The target was a phosphoribosylaminoimidazole synthetase from Pseudonocardiaceae, possibly just one domain of it. Its site combined a short acidic stretch of helix, strand residues that included aromatic side chains, and the surrounding loops.

Target sequence: MIVRCIFNTGEQIGLLEHGLHFGDQTRFEVKVGTKYPVYGMSMFNRGLTALIRGETERPNWYPIELFEVVDGGLPAKWRFATRDEGESWTQAIWGYPELVDDPGHADALIEREVEALTVFAAQVGARHEEFRGE

The starting binder was an antibody Fv: VH: EVQLLESGGGLEQPGGSLRLSCVVSGFTFSSYDMNWVRQAPGKGLEWVAIIRPGGSRTYHADSVKGRFTISRDDSKNTLFLQMNNLRAEDTAVYYCTTPTPSYYNRALLFWGQGTLVTVSS VL: DIVMTQSPLSLPVSPGEPASISCRSTQSVVMFGVNSLDWYLQKPGQSPQLLIYLASSRASGVPDRFSGSGSGTYFTLKISRVEAEDFGVYYCVQSGVYPSTFGQGTKLEIK

The two are predicted to dock like this:
Amino acid sequence: MIVRCIFNTGEQIGLLEHGLHFGDQTRFEVKVGTKYPVYGMSMFNRGLTALIRGETERPNWYPIELFEVVDGGLPAKWRFATRDEGESWTQAIWGYPELVDDPGHADALIEREVEALTVFAAQVGARHEEFRGE
Amino acid sequence: EVQLLESGGGLEQPGGSLRLSCVVSGFTFSSYDMNWVRQAPGKGLEWVAIIRPGGSRTYHADSVKGRFTISRDDSKNTLFLQMNNLRAEDTAVYYCTTPTPSYYNRALLFWGQGTLVTVSS
Amino acid sequence: DIVMTQSPLSLPVSPGEPASISCRSTQSVVMFGVNSLDWYLQKPGQSPQLLIYLASSRASGVPDRFSGSGSGTYFTLKISRVEAEDFGVYYCVQSGVYPSTFGQGTKLEIK
């Protein structure tokens, strides 16, 4: 899945009551007009988010409302899982196998743990090899 | 209404132990990060520890690592801090505090009133 | 650890005057695709209260005379017109990397 950034502030998407806890003046480090590959998705606190390597070149979760979908195709090896809402704020998650099947991988990405970042970097590289092999 | 109520503070000797508790109401406790933050008398704020939902991940400040253990009992909506091998520099008001759940925002929105721990010989 | 340095440490002002407090970090606090920098006010005898989160967003119920700005390693809290209820100690905090780290505090006091 490939998306194009159309907004980069909370005010532009106006979704403060959707449980994605940011304010109108929050600025997201993504560039309007730029296309980004999506490496995973989550339903977090009833808000849909996408895992993207934005302008910081690190994996971050962004509200889907910042983007328009320009290629809706999902990578063939993606997996999907639901989560018990009572045990986490993530209700569903899907993306590359380690993101879904490895407990704690998503949290380890947020905490910038070296092993998790290495797994993510391999997914970025695999996406580039896939495009070259077309 | 959100309430965080700390207890278990008091006077203790160096090398002693205390267990702090924080009883929480007004939100689904099991889904929230929970923190301890302390403030020595006349001093600034110092983060002590965090425990993630489900208790699978904990982080402690270096100043307390190996001596303090954060834990939670989600069935009782209660956060704990086990404080062992107490030192005079652990004297502080200890706050129970939590953010709202967010990928982005870890700002500490809800604060208890604090419980005083005094460590002196 | 990321060190947070506030300036000034003491700021005497009269009610009705503006105030400005700076906060500098030893490393970028851009985490999660946003600036993980928060501001707290602790009034005498009270628990800290959140004023600004994510560098520039006001917490619920915080008056619009408070504004936050900055990105990366340098941040500013401004009060356009100080009121009597604004006196106390202000803290900046990075909350993106463990351990979360507080600035030393800035005491806003009556001139």

Residues are numbered sequentially along each chain, not by an antibody scheme. Every structure and binding effect described here was predicted by computation, not measured. Each round was compared with the template, meaning the best design up to that point.

The helix supplied target D107, I110 and E111, with R112 and E113 just beyond it, and the strand supplied N60, W61 and P63. Loops contributed W89 and much of the stretch from L20 to E29.

## Round 1: heavy R52

Heavy R52→N was predicted to diminish binding sharply. The arginine, in CDR-H2, had formed a salt bridge with target D107, and the variant could not be docked with confidence. Asparagine is shorter and neutral, so it probably lacked both the reach and the charge to pair with that carboxylate.

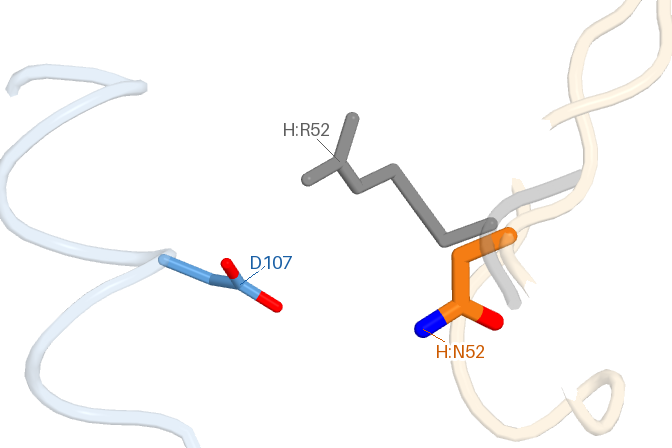
Heavy R52→N overlaid on the earlier pose near target D107, with the old side chain gray, the new one orange and target residues blue. Throughout, dashed lines are the polar contacts of just the one model drawn; the text follows the consensus of the predictions, so the two can differ.

## Round 2: heavy S102 and Y103

Together, heavy S102→F and Y103→F scored below the template. In CDR-H3, S102 had hydrogen-bonded to the backbone of target H21. Y103 had bonded to target S42 while lying against F44, T49, W61 and I110. No reliable pose emerged for the variant. Both substitutions removed a hydroxyl and the first added considerable bulk, but their effects could not be separated.

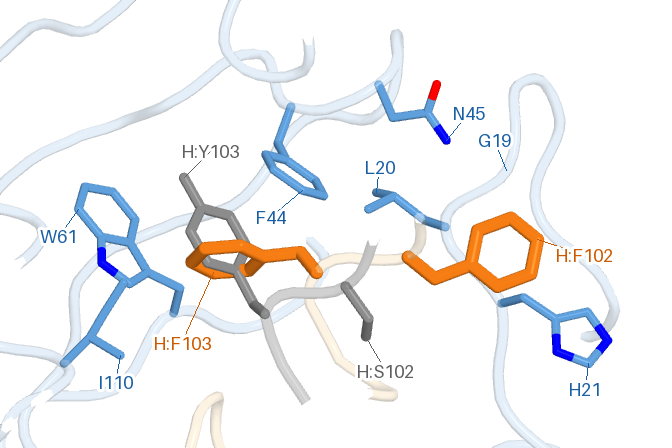
Heavy S102→F and Y103→F near target H21, F44, W61 and I110.

## Round 3: heavy Y103 and light F32

The pairing of heavy Y103→T with light F32→I was computed to be unfavorable. Light F32, in CDR-L1, had rested on target I110, as heavy Y103 had, and its backbone had bonded to target N60. The variant's placement was uncertain. Exchanging both rings for smaller, branched side chains may have left this hydrophobic surface poorly covered.

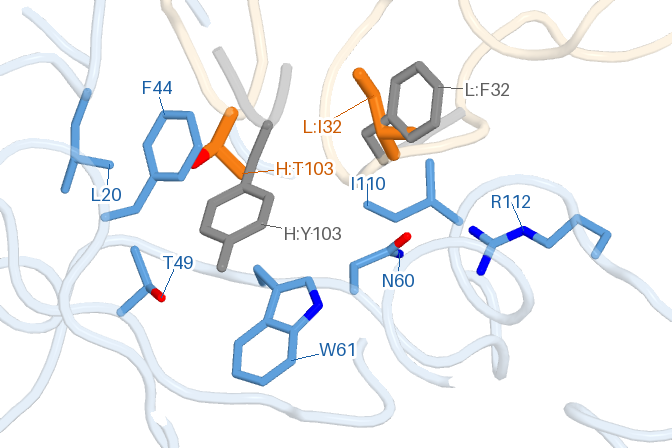
Heavy Y103→T and light F32→I near target F44, N60, W61 and I110.

## Round 4: heavy P53 and R106

Heavy P53→L with heavy R106→Q was expected to reduce affinity greatly. P53, in CDR-H2, had made no consistent target contact, while R106, in CDR-H3, had formed a salt bridge with target E111. The new binding mode was unresolved. Glutamine's lack of charge was a plausible cause, although removing the proline could also have reshaped the loop carrying heavy R52.

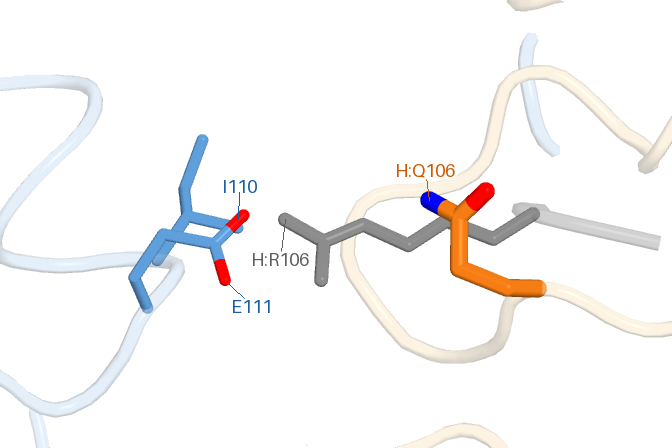
Heavy R106→Q beside target I110 and E111.

## Round 5: heavy Y103

Heavy Y103→E, on its own, scored far below the template and yielded no dependable pose. If placed like the tyrosine, glutamate would have brought a negative charge among target F44, W61 and I110, close to acidic D107. That suggested a poor chemical match, consistent with the declines seen whenever this tyrosine was replaced.

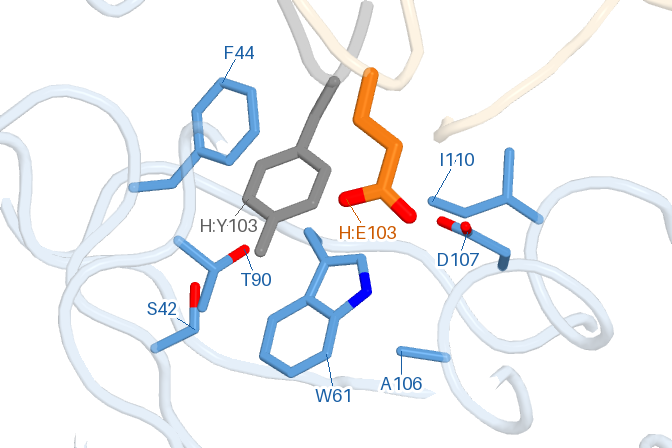
Heavy Y103→E overlaid on the earlier pose among target S42, F44, W61, D107 and I110.

## Round 6: heavy Y32 and light P99

Heavy Y32→F and light P99→S were jointly predicted to boost binding, and both entered the template. The CDR-L3 proline had made no lasting contact, whereas serine hydrogen-bonded to target E111 through its side chain and backbone. Serine offers a hydroxyl and an amide hydrogen that proline lacks, making it the likelier contributor, though it was not tested alone.

In CDR-H1, heavy F32 only grazed target W89, which the tyrosine had leaned on. Elsewhere, heavy R52 and R57 gained contact with target D107 and G104 respectively, and light F32 with W61. Heavy Y103 let go of target S42, T49 and W61, so those particular contacts appeared dispensable.

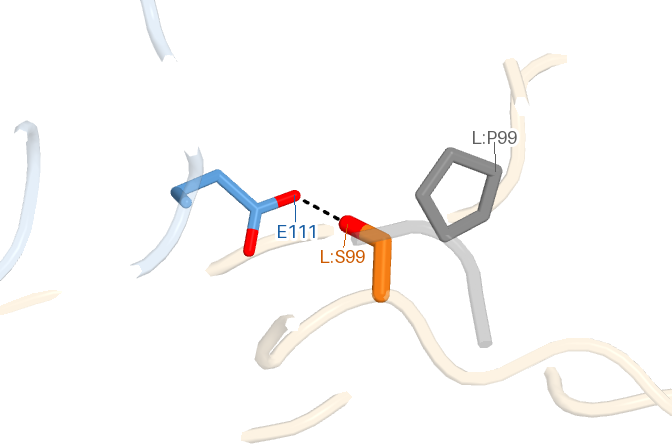
Light P99→S beside target E111, with the old binder overlaid on the new pose.

## Round 7: light V97

Light V97→I was predicted to be severely damaging. This CDR-L3 valine had sat against target E111, and the isoleucine variant had no trustworthy pose. Isoleucine is only a methylene larger, so a tight local fit was one possible explanation.

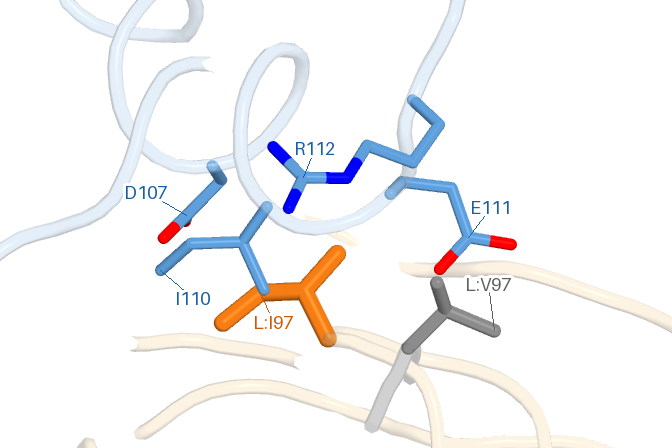
Light V97→I overlaid on the earlier pose near target D107, I110, E111 and R112.

## Round 8: heavy S30

Heavy S30→K scored above the template and was carried forward. The serine, in CDR-H1, had brushed target G86 and E87, while lysine brushed only G86. These contacts did not explain the gain. A positive charge near an acidic surface might have helped at a distance, but no salt bridge appeared.

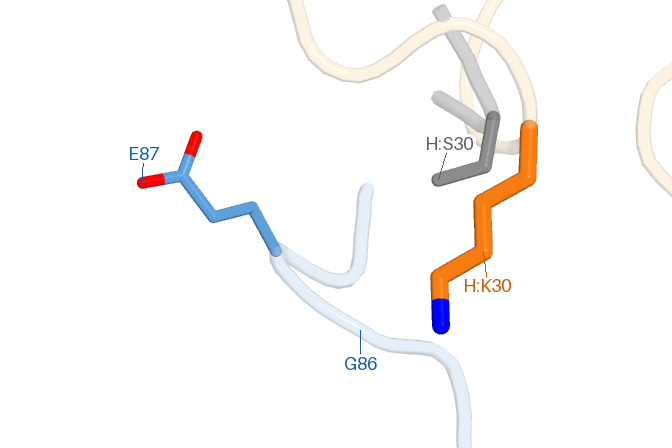
Heavy S30→K near target G86 and E87.

## Round 9: light G96

Light G96→M was expected to reduce affinity. The CDR-L3 glycine had made glancing contact with target I110, and methionine added only a faint touch on R112. Meanwhile, heavy Y104 gained contact with target T49 and light L54 lost F22. The larger side chain may have shifted the fit without finding a pocket to fill.

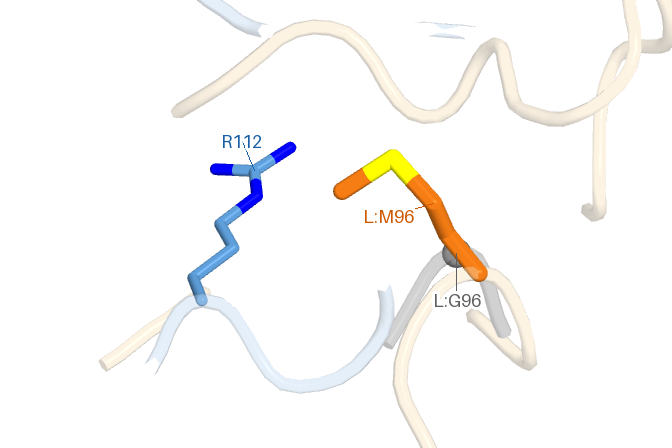
Light G96→M beside target R112.

## Round 10: light M31 and V97

Light M31→S combined with light V97→I was predicted to be tolerated, scoring about level with the template, which was kept. The CDR-L1 methionine had skimmed target N60 and R112, and serine skimmed these and I110. Isoleucine lay against target E111 as valine had. Given round 7, the smaller residue at light 31 may have made room for it, although the template had also changed since then.

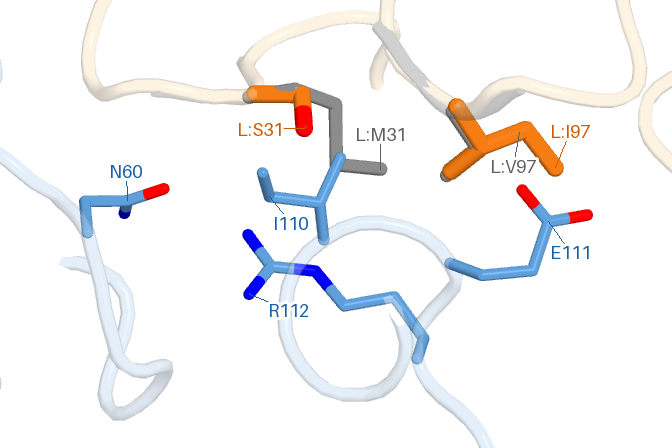
Light M31→S and V97→I near target N60, I110, E111 and R112.

## Round 11: light V97

Made alone on the current template, light V97→I was computed to be strongly unfavorable. Valine's contact with target E111 again gave way to an uncertain pose. Since this variant differed from round 10 only at light 31, isoleucine seemed acceptable only with the accompanying serine. The contacts did not reveal why.

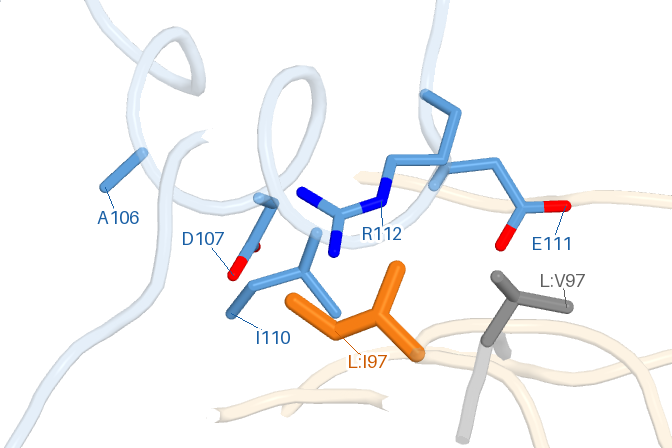
Light V97→I overlaid on the earlier pose near target A106, D107, I110, E111 and R112.

## Round 12: heavy Y104 and light Y98

A steep loss of binding was predicted for heavy Y104→T with light Y98→R. Heavy Y104, in CDR-H3, had nestled among target L20, F22, F28 and P63 and bonded to the W61 backbone. Light Y98, in CDR-L3, had covered target D107, I110 and E111, hydrogen-bonding to both acids. The variant could not be placed reliably. Threonine was probably too small for the hydrophobic patch, and arginine's charge may not have made up for a lost ring. Either could have been responsible.

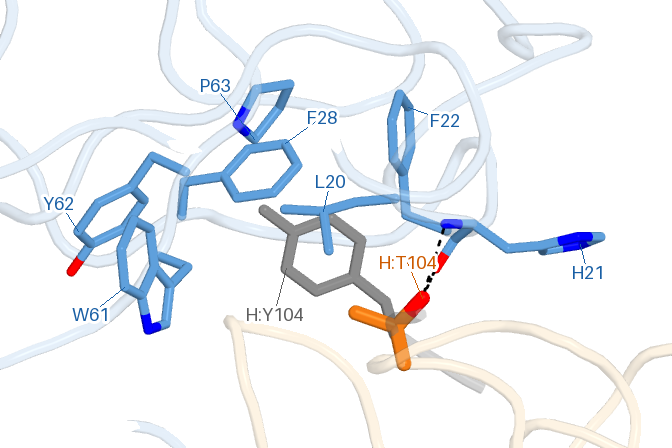
Heavy Y104→T among target L20, F22, F28, W61 and P63.

## Round 13: light F32 and V34

Light F32→Y and V34→A together were predicted to be advantageous, giving a new template. The phenylalanine had lain on target I110 and made a backbone bond to N60, whereas tyrosine settled against L20 and W61. Alanine kept valine's contact with target F28 but gave up T26, and heavy Y104 lost target L20.

Nearby, light Q27 and the backbone of light S28 gained hydrogen bonds to target R112, and S28 also met T56. Keeping a ring while trimming its neighbor may have let CDR-L1 seat better, but neither substitution could be credited alone.

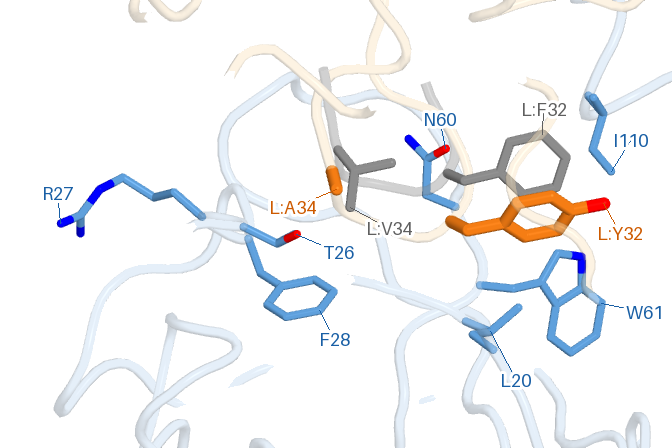
Light F32→Y and V34→A near target L20, T26, F28, N60, W61 and I110.

## Round 14: heavy S31 and light Y53

Heavy S31→D plus light Y53→I scored far below the template. In CDR-H1, aspartate preserved serine's backbone bond and close contact with target W89. At the light framework position, isoleucine lost tyrosine's contact with target H21. Light Q27 and S28 also released target R112, and S28 left T56. The lost ring, or an added negative charge near target E87, could have contributed.

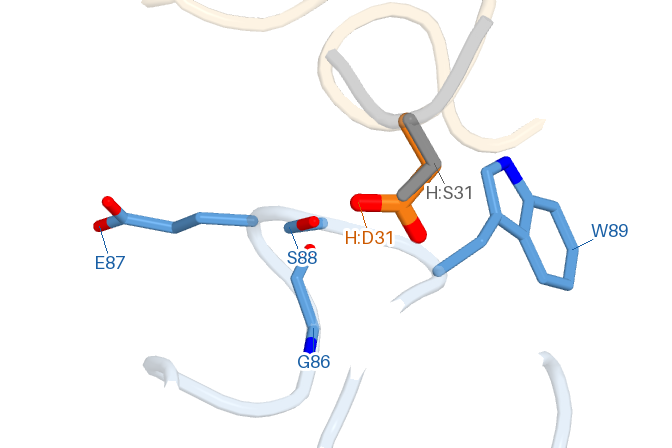
Heavy S31→D beside target G86, E87, S88 and W89.

## Round 15: heavy S31

Heavy S31→V was expected to reduce affinity substantially. Valine also retained the backbone bond and contact with target W89, and heavy Y104 regained target L20. Yet the same light Q27 and S28 contacts disappeared, this time with no light-chain substitution. The local contacts did not explain the decline. Both valine and aspartate are larger than serine and lack its hydroxyl, so either may have nudged the whole binder.

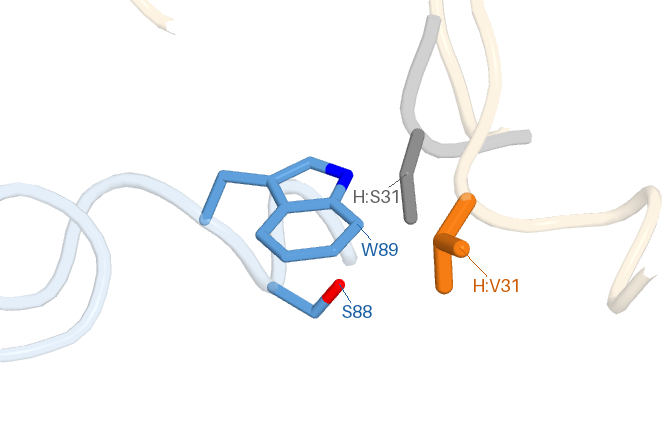
Heavy S31→V beside target S88 and W89.

## The resulting design

The best design came from round 13, carrying heavy S30→K and Y32→F with light F32→Y, V34→A and P99→S. It scored far above the starting antibody, with a confidently modelled interface.

Final sequence: VH: EVQLLESGGGLEQPGGSLRLSCVVSGFTFKSFDMNWVRQAPGKGLEWVAIIRPGGSRTYHADSVKGRFTISRDDSKNTLFLQMNNLRAEDTAVYYCTTPTPSYYNRALLFWGQGTLVTVSS VL: DIVMTQSPLSLPVSPGEPASISCRSTQSVVMYGANSLDWYLQKPGQSPQLLIYLASSRASGVPDRFSGSGSGTYFTLKISRVEAEDFGVYYCVQSGVYSSTFGQGTKLEIK

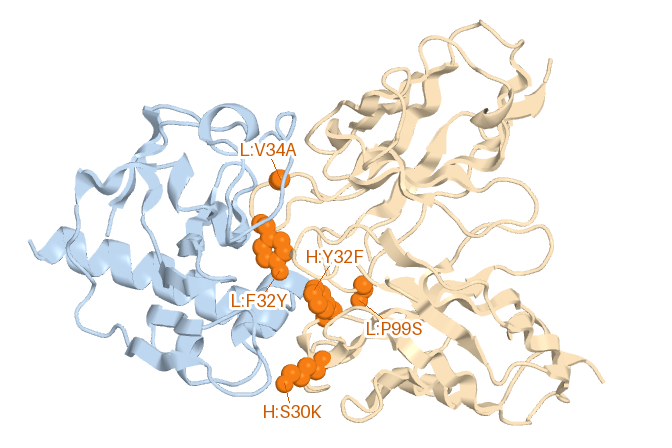
The final complex, with the target pale blue, the binder pale orange and side chains that differ from the start as orange spheres.

## What the predictions favored

Around the target's acidic helix, the predictions favored positive charge and hydrogen-bond donors: arginine at heavy 52 for D107, tyrosine at light 98 across D107, I110 and E111, and serine at light 99 for E111. Heavy R57 paired with target E113 but was never varied.

Toward target L20, W61 and F28, they favored tyrosine at light 32 together with a small residue at light 34, an arrangement that brought light Q27 and S28 to target R112. Near target W89, they preferred serine at heavy 31 and lysine at heavy 30, with phenylalanine accommodated at heavy 32.

They also favored keeping heavy Y103, Y104 and R106, although CDR-H3 was absent from the final model's listed contacts and only Y103 was changed alone. The changes they argued against were neutralizing heavy R52, placing an acid at heavy 103, swapping interface rings for smaller side chains, and enlarging heavy S31, light G96 or, on its own, light V97.